Scientist: The target is catechol 2,3-dioxygenase from Micromonosporaceae, possibly a single domain of it: MAVQLNHTIVHTRDKRRSAQFLVQLLGLAQPTEYGPFLVVHVANDVSLDFVDDPGTIQPQHYAFLVTEKEFDQIFERIKAQGLTYWADPFHRRPGRINTNDGGRGVYWADPDGHNLEIITRPYGG

The starting antibody Fv, numbered sequentially along each chain, is: VH: EVQLVQSGPELKKPGASVKVSCKASGYDSTDSLINWVRQAPGQGLEWMGWISAALDETTYADDFKGRFVFSLDTSVSTAYLQISSLKAEDTAVYYCERRYDEDNWGQGTLVTVSS VL: DIQVTQSPSSLSASVGDRVTITCITSTDTYNYINWYQQKPGKVPKLLISGKNVLQPGVPSRFSGSGSGTDFTLTISSLQPEDVATYYCLQVENFIRTFGQGTKVEIK

Colleague: All structures and binding effects here are computed estimates, untested by experiment.

Scientist: Would the light-chain Y30R+G50R variant bind more weakly than our starting baseline, or more strongly?

Colleague: Far more weakly, the prediction says. In CDR-L1, Y30 rests against target R13, R17 and P111, while the backbone of G50 in CDR-L2 hydrogen-bonds to target T84. The variant has no reliably modelled binding position. Repulsion at 30 or crowding at 50 could be responsible.

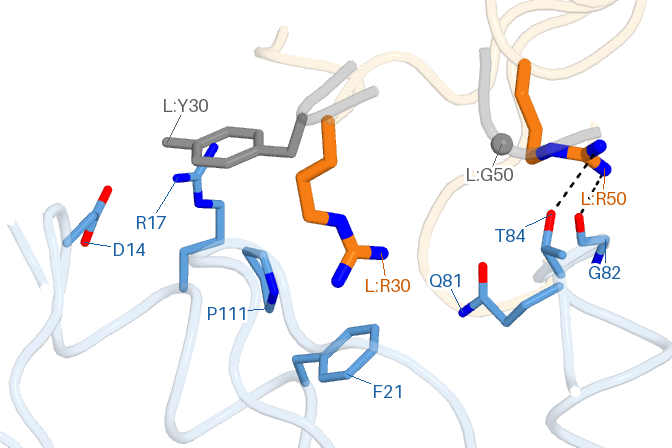
Light-chain Y30R+G50R near target R17, T84 and P111, with old side chains gray, new ones orange and target residues blue. Only one of the repeated predictions is pictured each time, with dashes for its possible hydrogen bonds; the text counts only contacts that most of the models share.

Scientist: What happens to affinity when heavy-chain A54S is introduced?

Colleague: Predicted affinity holds steady, so the baseline stays. In CDR-H2, A54 sits against target E76, whereas serine only grazes target Q73 and E76. Its hydroxyl gains no hydrogen bond, perhaps for lack of reach.

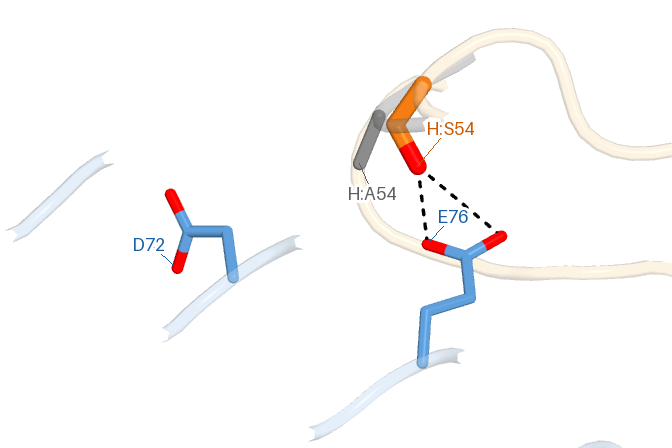
Heavy-chain A54S with target D72 and E76.

Scientist: Is complex formation favoured or disfavoured by heavy-chain D101E?

Colleague: Favoured in the model, and this becomes the baseline. This CDR-H3 residue keeps its backbone hydrogen bond to target R96 and adds one to target Y85. Elsewhere, light-chain D28 gains a salt bridge with target R13. The longer side chain may let the loop settle better with the same charge.

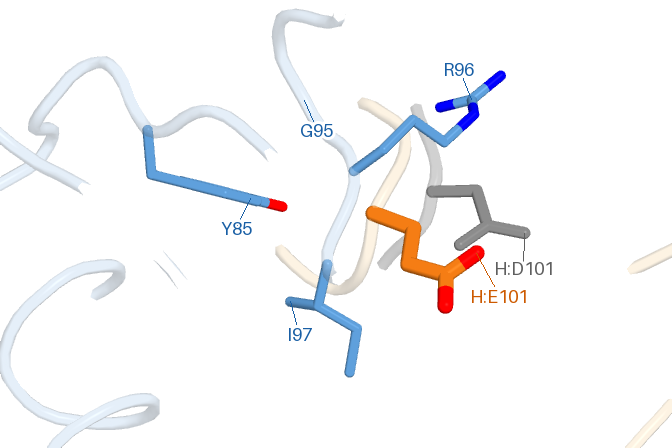
Heavy-chain D101E with target Y85, G95 and R96.

Scientist: I'm worried heavy-chain L55I + light-chain S49D might wreck binding. Should I be?

Colleague: Binding is predicted to worsen, so neither is kept. Isoleucine preserves leucine's contacts with target Q73, E76 and R77. Framework S49, however, hydrogen-bonds to target T84, which aspartate hardly reaches. A poorly partnered charge could be costly, though the substitutions aren't tested separately.

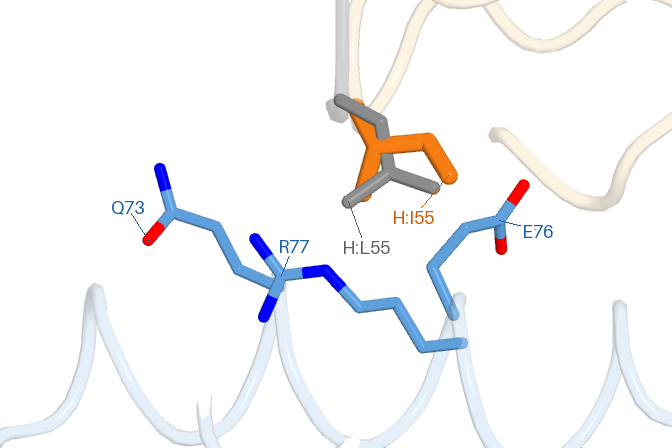
Heavy-chain L55I with target Q73, E76 and R77.

Scientist: Would light-chain Y32D bind more weakly than the baseline, or more strongly?

Colleague: Probably neither; the predictions are roughly equal, and tyrosine stays. In CDR-L1, Y32 lies against target F21, L83 and P111 and hydrogen-bonds to the target backbone at A109 and D110. Aspartate makes no lasting contact. New hydrogen bonds elsewhere, including heavy-chain S32 to target K79, may compensate.

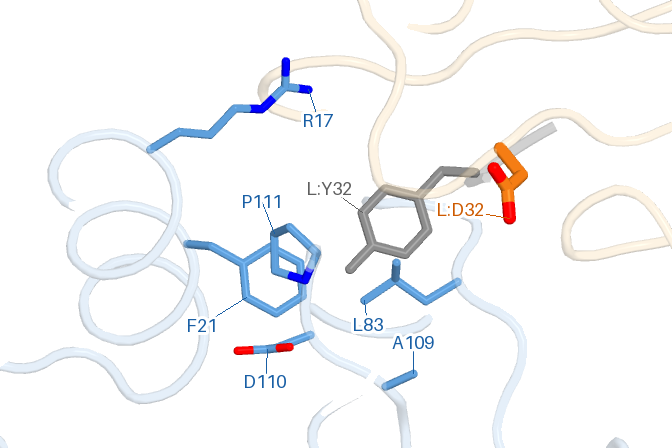
Light-chain Y32D with target F21, L83, A109, D110 and P111.

Scientist: What happens to affinity with light-chain D28T+R96L?

Colleague: Predicted affinity falls sharply, and both are dropped. In CDR-L1, threonine loses D28's salt bridge with target R13. In CDR-L3, leucine cannot reproduce arginine's hydrogen bonds to the target backbone at K79 and A80. Arginine plausibly suits the exposed carbonyls at this helix end, but either loss could matter.

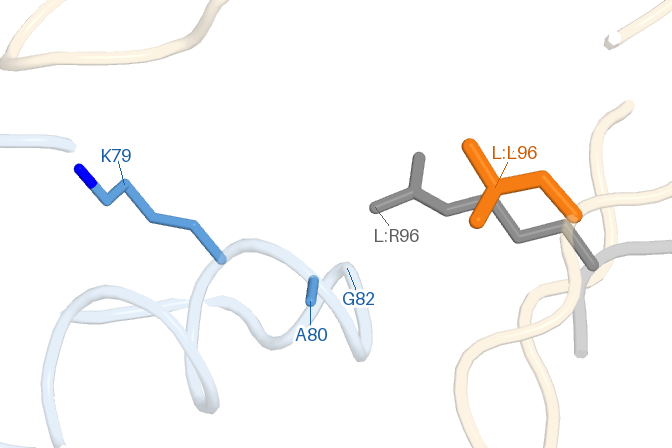
Light-chain R96L with target K79, A80 and G82.

Scientist: Does light-chain N93W favour or disfavour complex formation?

Colleague: It is predicted to disfavour it, so asparagine stays. In CDR-L3, N93 only skims target Q24 and Q81, while tryptophan presses against target R17, Q20 and F21. But light-chain F94 and N34 lose their hydrogen bonds to target Q81 and G82, respectively. The bulky ring may gain contact by displacing its neighbours.

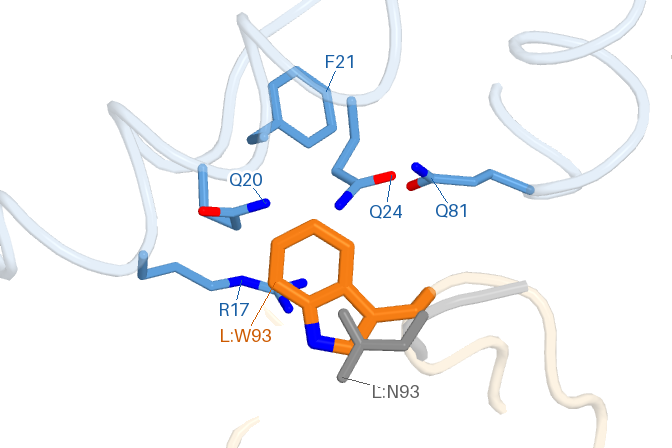
Light-chain N93W with target R17, Q20 and F21.

Scientist: Should I worry that heavy-chain D31G might wreck binding?

Colleague: No, it seems to leave modelled binding alone, and the baseline stands. Aspartate and glycine at this CDR-H1 position both merely brush target E76, so removing the side chain apparently costs little here.

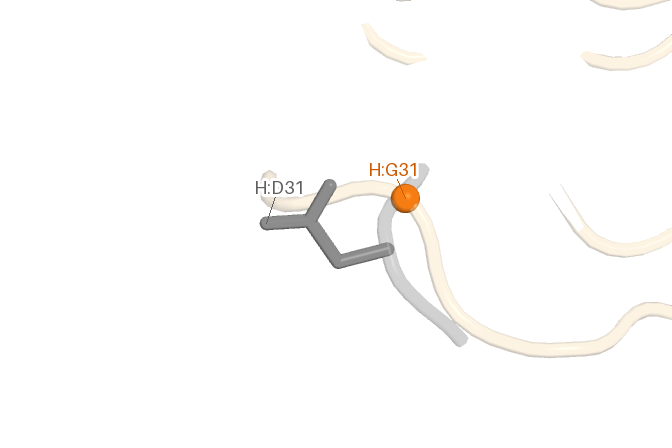
Heavy-chain D31G, with no target residue close enough to draw.

Scientist: Would heavy-chain S52Y + light-chain N34Y bind more weakly or more strongly?

Colleague: Much more weakly, by prediction, so both are discarded. Heavy-chain S52 hydrogen-bonds to target E76, and light-chain N34 to the backbone of target G82. With the tyrosines, the complex cannot be modelled with confidence. Large rings may not fit one or both of these small polar sites.

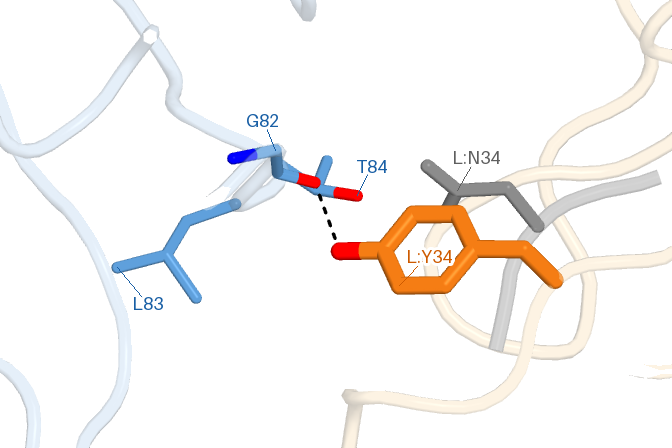
Light-chain N34Y with target G82, L83 and T84.

Scientist: What does light-chain L54Y do to affinity?

Colleague: Computed affinity falls, so leucine stays. In CDR-L2, L54 scarcely meets target P94, and tyrosine finds no stable partner. Farther away, heavy-chain E102 loses its salt bridge with target R96, and light-chain N34 its bond to target G82. The local contacts don't explain the decline.

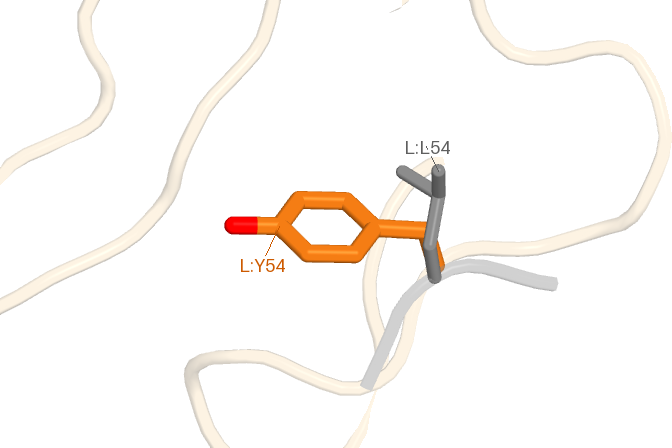
Light-chain L54Y, with no target residue close enough to draw.

Scientist: Is complex formation favoured or disfavoured by heavy-chain L55T+R99F?

Colleague: Strongly disfavoured in the model; neither carries forward. The smaller threonine gives up most of leucine's contact with target Q73, E76 and R77. In CDR-H3, phenylalanine trades arginine's contact with target K79 for Y85 and G95, and heavy-chain E102 loses its salt bridge. Uncovering the helix or disturbing the loop could each contribute.

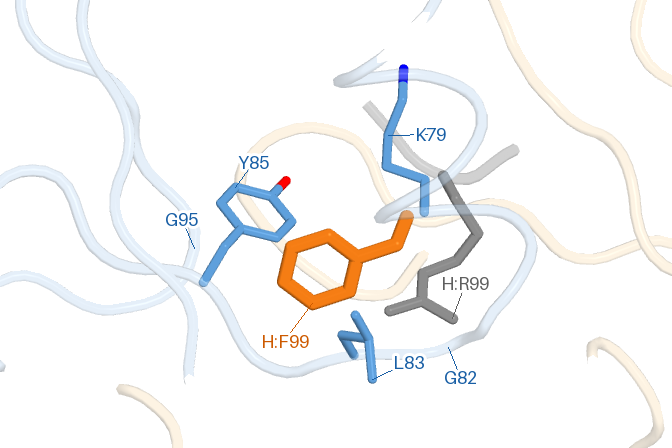
Heavy-chain R99F with target K79, Y85 and G95.

Scientist: I'm worried about binding with light-chain Y32R. Should I be?

Colleague: Yes, it is predicted to worsen greatly, so the baseline holds. Arginine still touches target L83 and hydrogen-bonds to target Q81, but loses tyrosine's other contacts. Since aspartate is tolerated without those contacts, the likelier problem is a long, positive side chain near target R17.

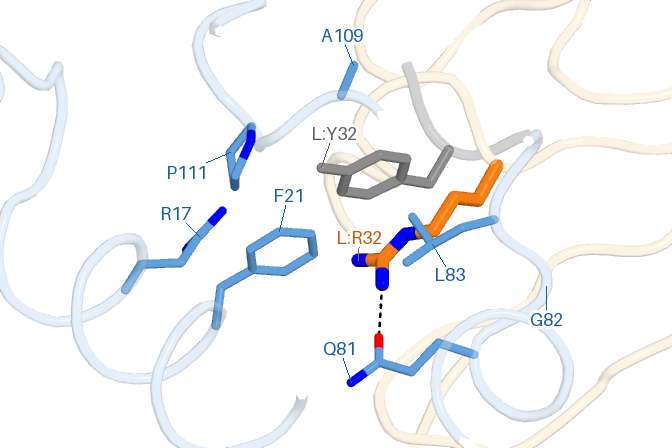
Light-chain Y32R with target R17, F21, Q81 and L83.

Scientist: Would light-chain E92Y bind more weakly than the baseline, or more strongly?

Colleague: Far more weakly is the expectation, so glutamate stays. In CDR-L3, E92 forms a salt bridge with target R17, whereas neutral tyrosine only leans on it. Light-chain Y32 and N34 also lose hydrogen bonds. Surface contact seems a poor replacement for this charge pairing.

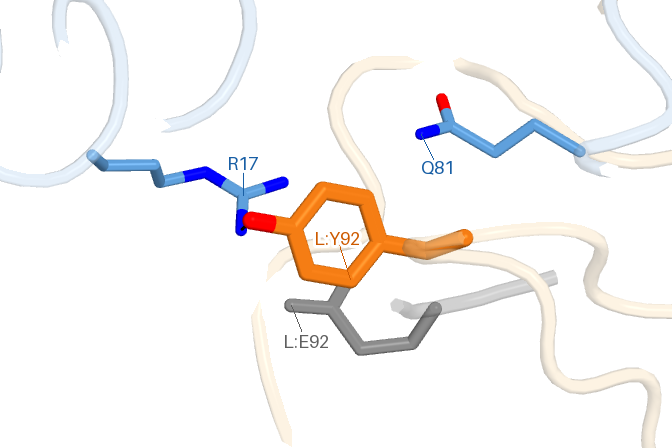
Light-chain E92Y with target R17 and Q81.

Scientist: What happens to affinity when heavy-chain A54N is introduced?

Colleague: Predicted affinity rises, making this the baseline. Asparagine keeps alanine's contact with target E76 and adds a hydrogen bond to it. Its amide may reach where serine's shorter side chain cannot. Meanwhile, the bond to target Y85 passes from heavy-chain E101 to Y100, and heavy-chain E102 loses its salt bridge.

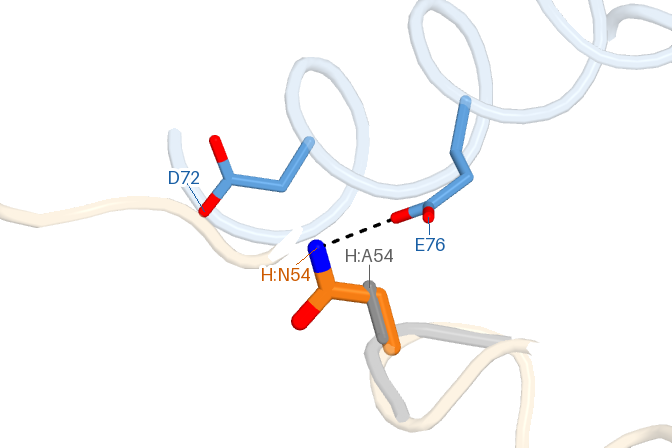
Heavy-chain A54N with target D72 and E76.

Scientist: Is complex formation favoured or disfavoured by light-chain N31I+V53T?

Colleague: Neither, as modelled, so the pair isn't adopted. Unlike N31, isoleucine in CDR-L1 settles against target F21, L83 and P111. Threonine in CDR-L2, similar in shape to valine, keeps its contacts with target T84 and P94. Light-chain Y32 loses its hold on target A109, D110 and P111, possibly cancelling the gain.

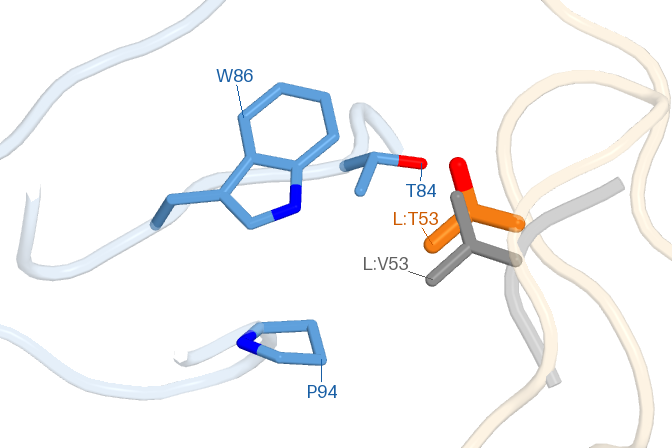
Light-chain V53T with target T84, W86 and P94.

Scientist: Should I worry that heavy-chain I34V + light-chain N31I might wreck binding?

Colleague: No, it is expected to enhance it, and this becomes the baseline. Light-chain I31 gains a nonpolar contact with target P111. Neither residue at heavy-chain 34 steadily touches the target, but nearby in CDR-H1, D31 gains a salt bridge with target K79 and S32 a backbone hydrogen bond to target E76. These gains may outweigh heavy-chain D31 approaching the like charge of target E76, and light-chain Y30 leaving target R13 and R17. Neither substitution can be credited alone.

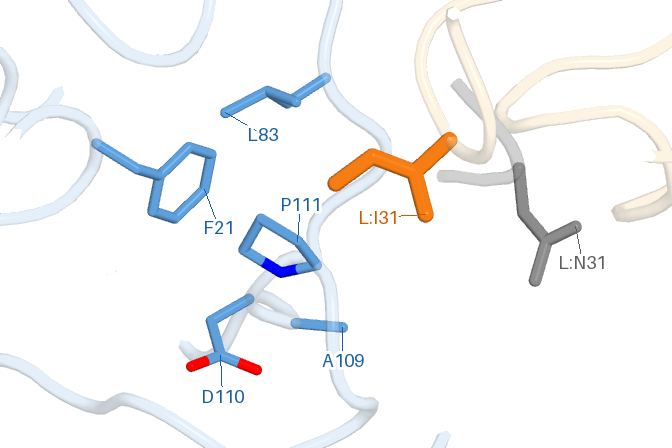
Light-chain N31I with target F21, L83 and P111.

Scientist: Would heavy-chain R99L + light-chain Y32N bind more weakly or more strongly?

Colleague: Probably neither; predicted binding is about equal, and the baseline stays. Leucine preserves arginine's backbone hydrogen bond to target K79 and its contacts with target K79 and Y85, none of which requires a charge. Asparagine largely loses tyrosine's contact with target F21 and L83, but light-chain I31 shifts onto that leucine, perhaps compensating.

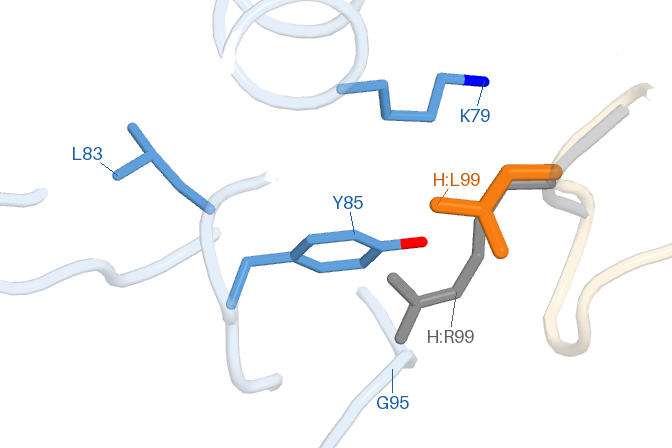
Heavy-chain R99L with target K79 and Y85.

Scientist: Which design is best overall?

Colleague: Heavy-chain I34V+A54N+D101E with light-chain N31I, which has a confidently modelled interface and is predicted to bind far better than the start: VH: EVQLVQSGPELKKPGASVKVSCKASGYDSTDSLVNWVRQAPGQGLEWMGWISANLDETTYADDFKGRFVFSLDTSVSTAYLQISSLKAEDTAVYYCERRYEEDNWGQGTLVTVSS VL: DIQVTQSPSSLSASVGDRVTITCITSTDTYIYINWYQQKPGKVPKLLISGKNVLQPGVPSRFSGSGSGTDFTLTISSLQPEDVATYYCLQVENFIRTFGQGTKVEIK

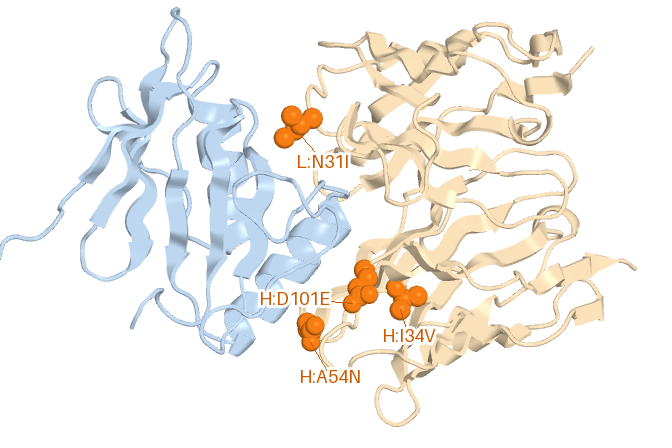
The final complex, with the target pale blue, the binder pale orange and side chains differing from the start as orange spheres.

Scientist: What does this target want from a binder?

Colleague: The predictions favour compact hydrogen-bond donors around target E76, supplied by heavy-chain S32, S52 and N54, with nonpolar heavy-chain L33, W50 and L55 and light-chain F94 covering the same helix. At its end and just beyond, light-chain R96 and N34 bond to the target backbone, while small light-chain S49 and G50 meet target T84. Several of these are untested or changed only in pairs, so their individual importance is inferred.

They also favour acids facing the target's arginines: light-chain D28 and E92 near target R17, although E92's bridge is absent from the final model, and heavy-chain E101 and E102 near target R96. Light-chain I31 and Y32 share the nonpolar patch of target F21, L83 and P111, where tyrosine appears replaceable.

They argue against arginine at light-chain 32, large aromatics at light-chain 54, 92 and 93, and combinations that put bulk or charge into the small hydrogen-bonding sites. Modest substitutions that add a hydrogen bond or nonpolar contact while sparing most of the polar network fare best.